Biochemist: The target is an ATPase from Nitrospiraceae, possibly just one domain of it: MTIVVIGPETLRLGFESGGAEFVSTDTPQEALQRVLESSSKEGVGILLVASMFAQPIQTELDLIRATRPLPLILEIPDFEVKPREQSEWLSSITAIFGIKVS

The starting nanobody, numbered sequentially along its chain, is: QVQLQESGGGLVQAGGSLRLSCAASGNTSGIILTGWYRQAPGKEREFVASIFITGFTLYADSVKGRFTISRDNAKNTVYLQMNSLKPEDTAVYYCAVLDAAARNYEDFYDYWGQGTQVTVSS

This is the structural model for those sequences.
């Protein structure tokens, strides 16, 4: 299974360093489009959506969550912080959910 | 179970308009998302537009401003109004739905229509 991160470009370095695939987005509408596209790919286990984009589309995300067991759609806390903290947060998520990042 | 039937395709000159319909029948009460996709010969199927039960709409960049997706709940039909058509829009157009009542998770979308051909001549 893979982890896909959907968010602003500022998150790329930290999350890719932790082994996630990264998809850059600029708006909540683009983020939802990327969620639909990523949900259609085989092997995606977790979608991590930046909170700034997830909040305006929570109802739509909840509808998707209610219809499918995977992928898990989670929000990333807003970080102003170093890529190392983002990578460490990702490692915690993978450990909690028992998911191998490849 | 849901059955989908696309209609409204055809041959049109560049700059023209078509309206596609995706009529849903069967147990439609669980449909939460309807999308339009298209596939040109030799190309992968690509996203065009979608509409959630909430009314939230999405468009591919290549069609923004030209195409409009809408839903008529009384008719269980989703429409794709296609204006300012270009030869690049030539493809078979498919509709697909995400259905909360379905239990088969092999594909993200639970049901697909058979497609309708759109041909835009220059």
């Amino acid at each position: 299974m893979t982890i896909v991160v959907i968010g602003p470009e500022t998150l790329r370095l930290g999350f890719e360093s932790g082994g996630a695939e990264f998809v850059s987005t600029d708006t909540p509408q683009e983020a939802l489009q990327r969620v639909l596209e990523s949900s259609s790919k085989e092997g995606v286990g977790i979608l991590l959506v930046a909170s700034m984009f997830a909040q305006p589309i929570q109802t739509e995300l909840d509808l998707i969550r209610a219809t499918r067991p995977l992928p898990l759609i989670l929000e990333i806390p807003d970080f102003e912080v170093k890529p190392r903290e983002q990578s460490e947060w990702l490692s915690s998520i993978t450990a909690i959910f028992g998911i191998k990042v490849s | 179970q849901v059955q989908l039937q696309e209609s409204g395709g055809g041959l049109v000159q560049a700059g023209g308009s078509l309206r596609l319909s995706c009529a849903a029948s069967g147990n439609t009460s669980g449909i939460i998302l309807t999308g339009w996709y298209r596939q040109a010969p030799g190309k992968e199927r690509e996203f065009v537009a979608s509409i959630f039960i909430t009314g939230f709409t999405l468009y591919a960049d290549s069609v923004k401003g030209r195409f409009t997706i809408s839903r008529d709940n009384a008719k269980n039909t989703v429409y794709l109004q296609m204006n300012s058509l270009k030869p690049e829009d030539t493809a078979v157009y498919y509709c697909a739905v995400l259905d909360a009542a379905a239990r088969n998770y092999e594909d993200f979308y639970d049901y697909w229509g058979q497609g309708t051909q759109v041909t835009v001549s220059s």

Structural biologist: All the structures and binding effects here are computed rather than measured, so they may be mistaken.

Biochemist: Do the nanobody changes F52V in CDR2 and Y105V in CDR3 strengthen or weaken the complex?

Structural biologist: They are predicted to weaken it greatly. In the parent, F52 rests against target L32, L36, E60 and I64, while Y105 lies along target R68 and P69. Valine probably lacks the reach of either ring, but the variant can't be placed reliably on the target, so its contacts are unknown.

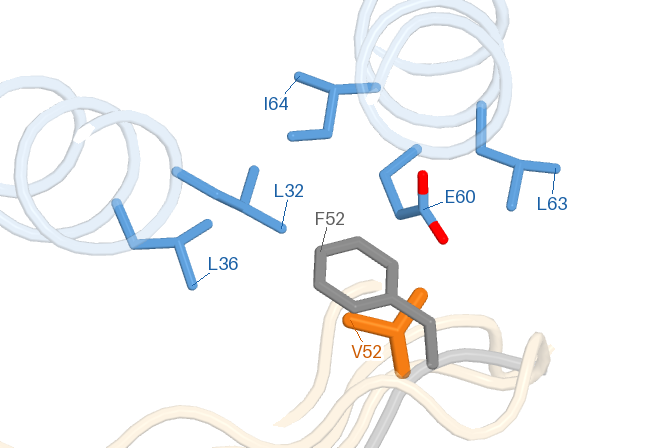
F52V near target L32, L36, E60 and I64, with the old side chain gray, the new one orange and target residues blue. Here and below, any dashes link polar atoms that lie close in one sampled model; the text counts only contacts that most of the models share.

Biochemist: Would you keep or drop a variant with I32V in CDR1 and A100R in CDR3?

Structural biologist: Keep it as the new parent; predicted binding improves. The smaller V32 stays against target L63 but leaves T67. A100 only grazes target T67, and R100 brushes L63 and A66 as well. Nanobody L98 also gains contact with target I64. The loops may settle better, though neither change can be credited alone.

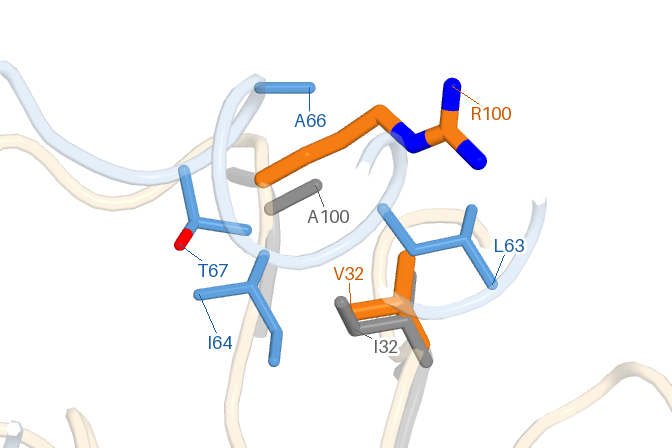
I32V and A100R beside target L63, I64, A66 and T67.

Biochemist: Should L98Y and D107P, both in CDR3, go into affinity maturation?

Structural biologist: No; they seem to undermine predicted binding. Y98 gives up leucine's contact with target I64, keeps T67, meets R68 and hydrogen-bonds to S40. P107 touches target S40, K41 and E42, but its backbone hydrogen bond to R68 passes to nanobody E106. Nanobody F108 also loses target L36 and S39, and Y105 loses R68. A bulky ring and a rigid proline may together distort the loop.

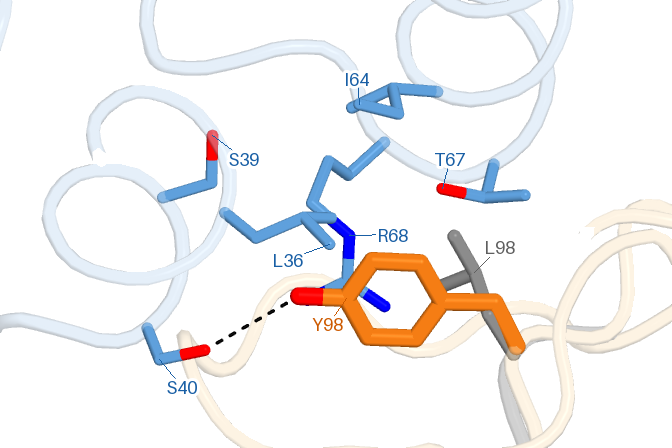
L98Y with target S40, I64, T67 and R68.

Biochemist: What do F108H and Y109R in CDR3 do to the complex?

Structural biologist: They neither strengthen nor weaken it appreciably in the model, so the parent stays. F108 touches target L36, S39, S40, I64 and R68, whereas H108 retains only S40 and the backbone hydrogen bond to R68. Position 109 remains peripheral, trading a glancing contact with target S40 for others with L36 and R68. The phenyl ring at 108 appears dispensable.

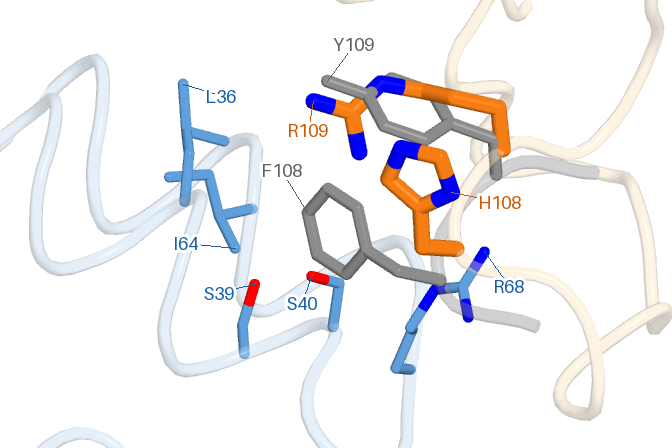
F108H and Y109R near target L36, S40, I64 and R68.

Biochemist: Keep or drop F52N with Y105S?

Structural biologist: Drop it; modelled binding suffers badly. N52 touches target L63 instead of the L32, L36, E60 and I64 patch, and S105 hardly reaches R68. Nanobody T54 loses its hydrogen bond to target E60, and nanobody F56 leaves Q29 and I57, although framework F47 picks up target L36 and E37. Small polar side chains are probably poor substitutes for these rings.

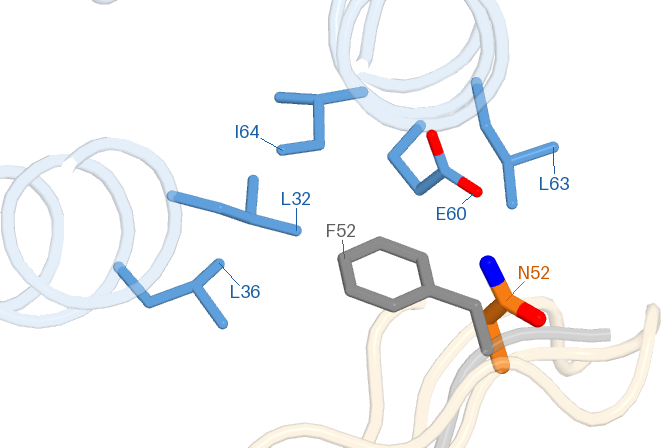
F52N among target L32, L36, E60, L63 and I64.

Biochemist: Does F108L alone belong in the maturation round?

Structural biologist: Yes; it is expected to boost binding and becomes the parent. L108 keeps target L36 and the backbone hydrogen bond to R68, while shedding the ring's other contacts. Nanobody L98 loses target I64, and the salt bridge from nanobody D110 to target R68 goes too. Leucine suits a hydrophobic neighbor like L36, but the contacts don't explain the gain.

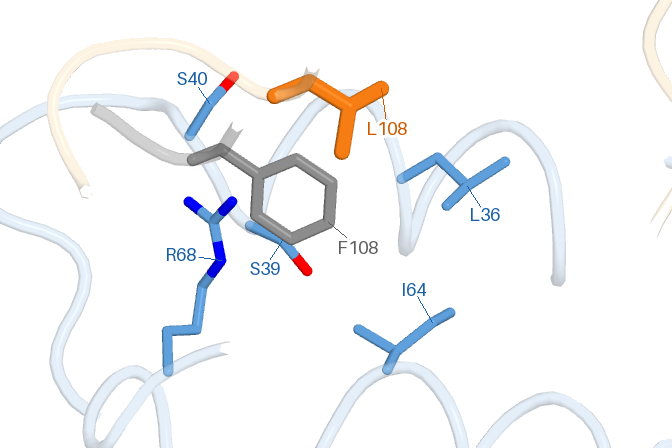
F108L beside target L36, S39, S40, I64 and R68.

Biochemist: Does V32P in CDR1 tighten or loosen the complex?

Structural biologist: It is predicted to loosen it, so valine stays. Proline still touches target L63, and the differences appear in CDR3: L108 gains target S40 but loses its backbone hydrogen bond to R68, while Y105 forms one. Proline's constrained backbone may shift how the loops sit together.

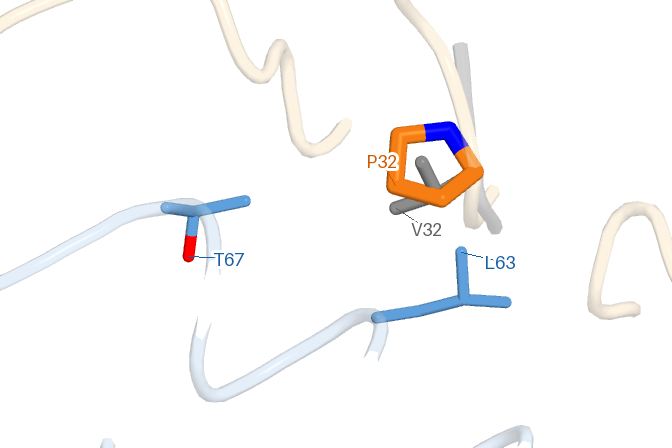
V32P next to target L63 and T67.

Biochemist: Would you keep T54D in CDR2 together with Y105M?

Structural biologist: I'd drop it; computed binding falls sharply. T54 touches target T59 and hydrogen-bonds to E60. Aspartate keeps T59 but loses that bond and puts a negative charge beside E60, which probably repels it. M105 also slides from target R68 and P69 to P69 and L70, so the blame may be shared.

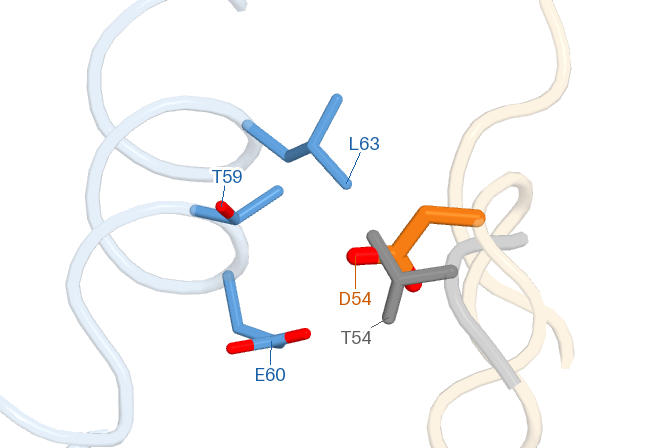
T54D near target T59, E60 and L63.

Biochemist: Should L58R in CDR2 go forward into maturation?

Structural biologist: No; by itself it seems to undermine predicted binding severely. Nanobody L58 lies against Q29, L32 and Q33 on a target helix. The arginine variant has no dependable modelled arrangement, but a long, charged side chain plausibly fits poorly where leucine covers target L32.

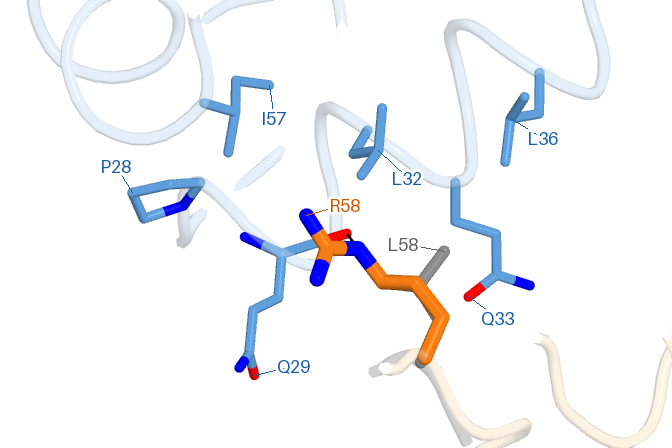
L58R with target Q29, L32, Q33 and L36.

Biochemist: Is the complex stronger or weaker with L33F in CDR1 and D107I in CDR3?

Structural biologist: Much weaker, by prediction. In the parent, nanobody L33 meets target L36, and the backbone of D107 hydrogen-bonds to target R68. How the variant would sit is uncertain. Phenylalanine might crowd L36, or branched isoleucine might bend CDR3 unfavorably, and the two can't be separated here.

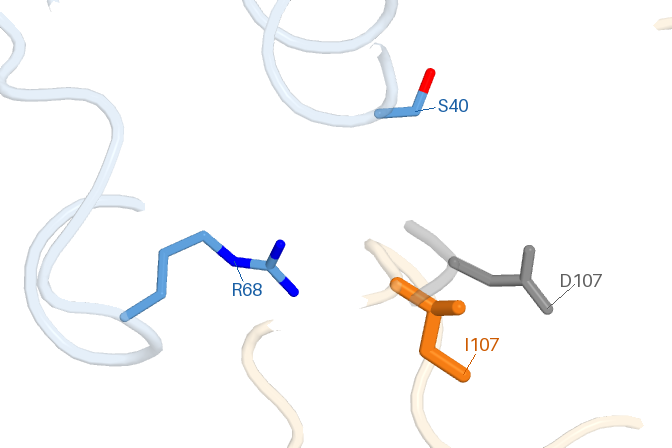
D107I near target S40 and R68.

Biochemist: Keep or drop D107K on its own?

Structural biologist: Either way; predicted binding hardly shifts, and the parent is unchanged. K107 makes the same backbone hydrogen bond to target R68 as aspartate. Since that bond uses the nanobody's main chain, it makes sense that even a charge reversal is tolerated.

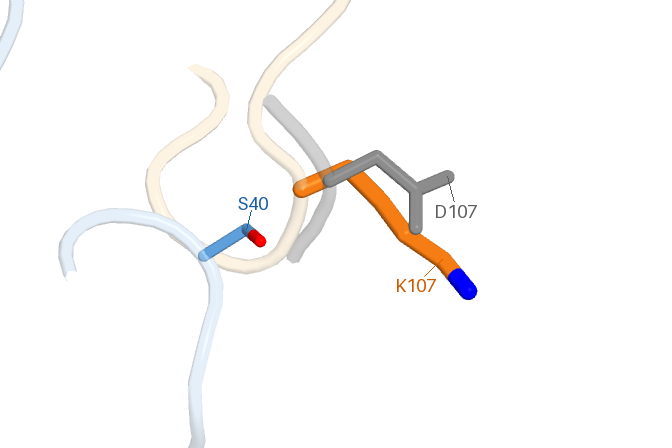
D107K beside target S40.

Biochemist: Are F52M and R100N worth taking into maturation?

Structural biologist: No; they look very damaging to modelled binding. M52 touches target E60 and L63 but loses L32, L36 and I64. N100 only skims target T67, and nanobody V32 comes away from L63. Methionine is hydrophobic, so the ring's breadth may matter too, although R100N could contribute to the loss.

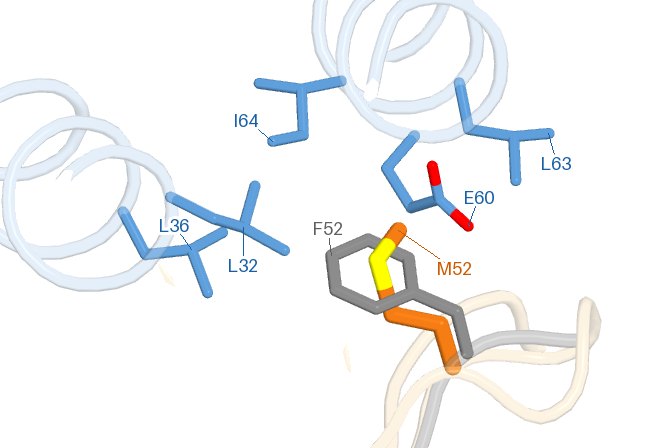
F52M among target L32, L36, E60, L63 and I64.

Biochemist: Do T54S and D107E strengthen or weaken the complex?

Structural biologist: They strengthen it in the prediction, making this the new parent. S54 keeps the hydrogen bond to target E60 without threonine's packing against T59 and E60, and E107 preserves the backbone bond to R68. Nanobody F52 now reaches target L63 too. Losing the methyl group may let CDR2 settle closer, but neither change is tested alone.

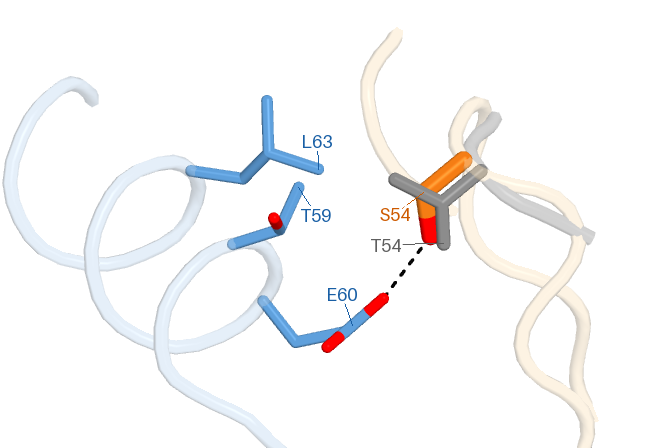
T54S near target T59, E60 and L63.

Biochemist: Would you keep or drop F52D with Y105V?

Structural biologist: Drop it; expected binding suffers heavily, and no trustworthy arrangement of the complex emerges. The parent's F52 spans target L32, L36, E60, L63 and I64, so aspartate would bring a charge into a largely hydrophobic patch, next to another acid. Valine also removes the ring that lies along target R68 and P69.

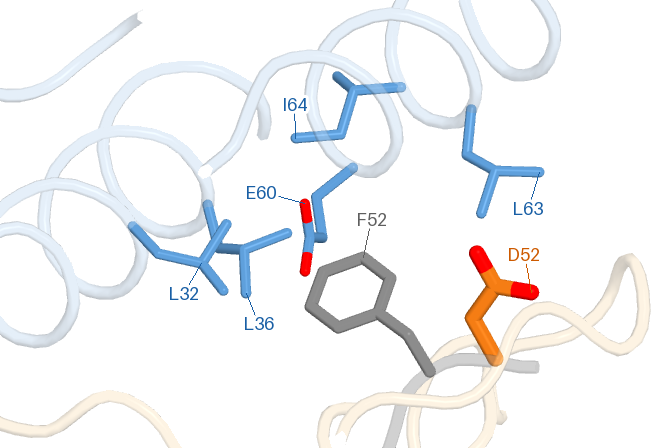
F52D with target L32, L36, E60, L63 and I64.

Biochemist: Should R100K and E107D join the maturation round?

Structural biologist: They're optional; predicted binding seems unaffected, so the parent stands. K100 rests against target T67, where arginine only brushes A66 and T67, and D107 keeps the backbone bond to R68. Both changes conserve charge, and the result hints that serine matters more than glutamate in the T54S and D107E pair.

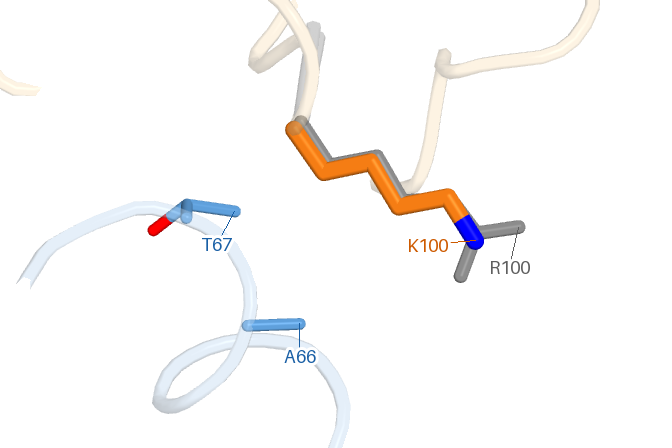
R100K beside target A66 and T67.

Biochemist: How does the complex fare with Y105R and L108F?

Structural biologist: It weakens in the model, and the parent is retained. R105 touches target T67 and hydrogen-bonds to its backbone, but gives up tyrosine's packing against R68 and P69 and brings a positive charge close to R68. F108 regains target S39, S40 and R68. Repulsion may contribute, as may undoing the favorable F108L change.

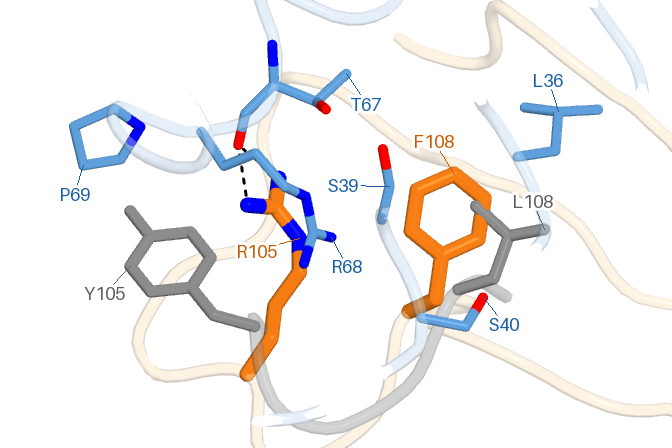
L108F and Y105R near target L36, S40, T67, R68 and P69.

Biochemist: Which design comes out best overall?

Structural biologist: The one carrying I32V, T54S, A100R, D107E and F108L. It is predicted to bind far better than the starting nanobody, with a confidently modelled interface.

Its sequence is: QVQLQESGGGLVQAGGSLRLSCAASGNTSGIVLTGWYRQAPGKEREFVASIFISGFTLYADSVKGRFTISRDNAKNTVYLQMNSLKPEDTAVYYCAVLDRAARNYEELYDYWGQGTQVTVSS

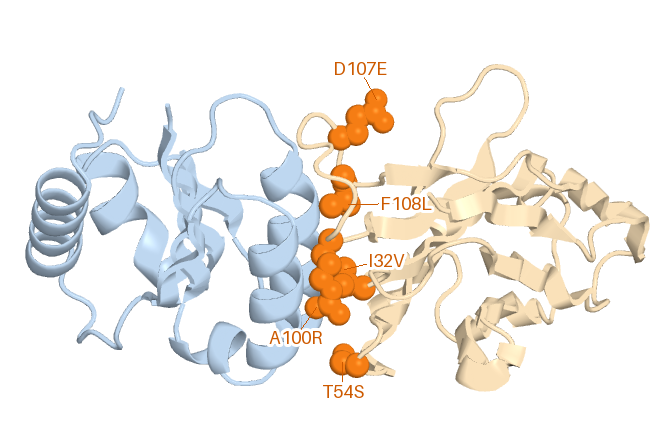
The whole final complex, with the target pale blue, the nanobody pale orange and side chains that differ from the start as orange spheres.

Biochemist: So what does this target want from a binder?

Structural biologist: The predictions favor hydrophobic cover for its helical face around L32, L36, L63 and I64. Nanobody F52 sits at the center, flanked by F56 and L58 over target L32, L33 and L108 against target L36, and V32 and I53 against target L63. At the edges, they favor a small hydroxyl at nanobody position 54 for target E60, tyrosine at 105 along target R68 and P69, and backbone hydrogen bonds from 107 and 108 to R68. Position 107 accepts either charge, and 100 takes arginine or lysine.

They disfavor arginine at 58, proline at 32 and, less certainly, like charges beside target E60 or R68. Every variant replacing F52 or Y105 loses predicted binding, though always with another change present. Extra bulk is no guarantee either: at 108, leucine is favored over phenylalanine despite touching less of the target.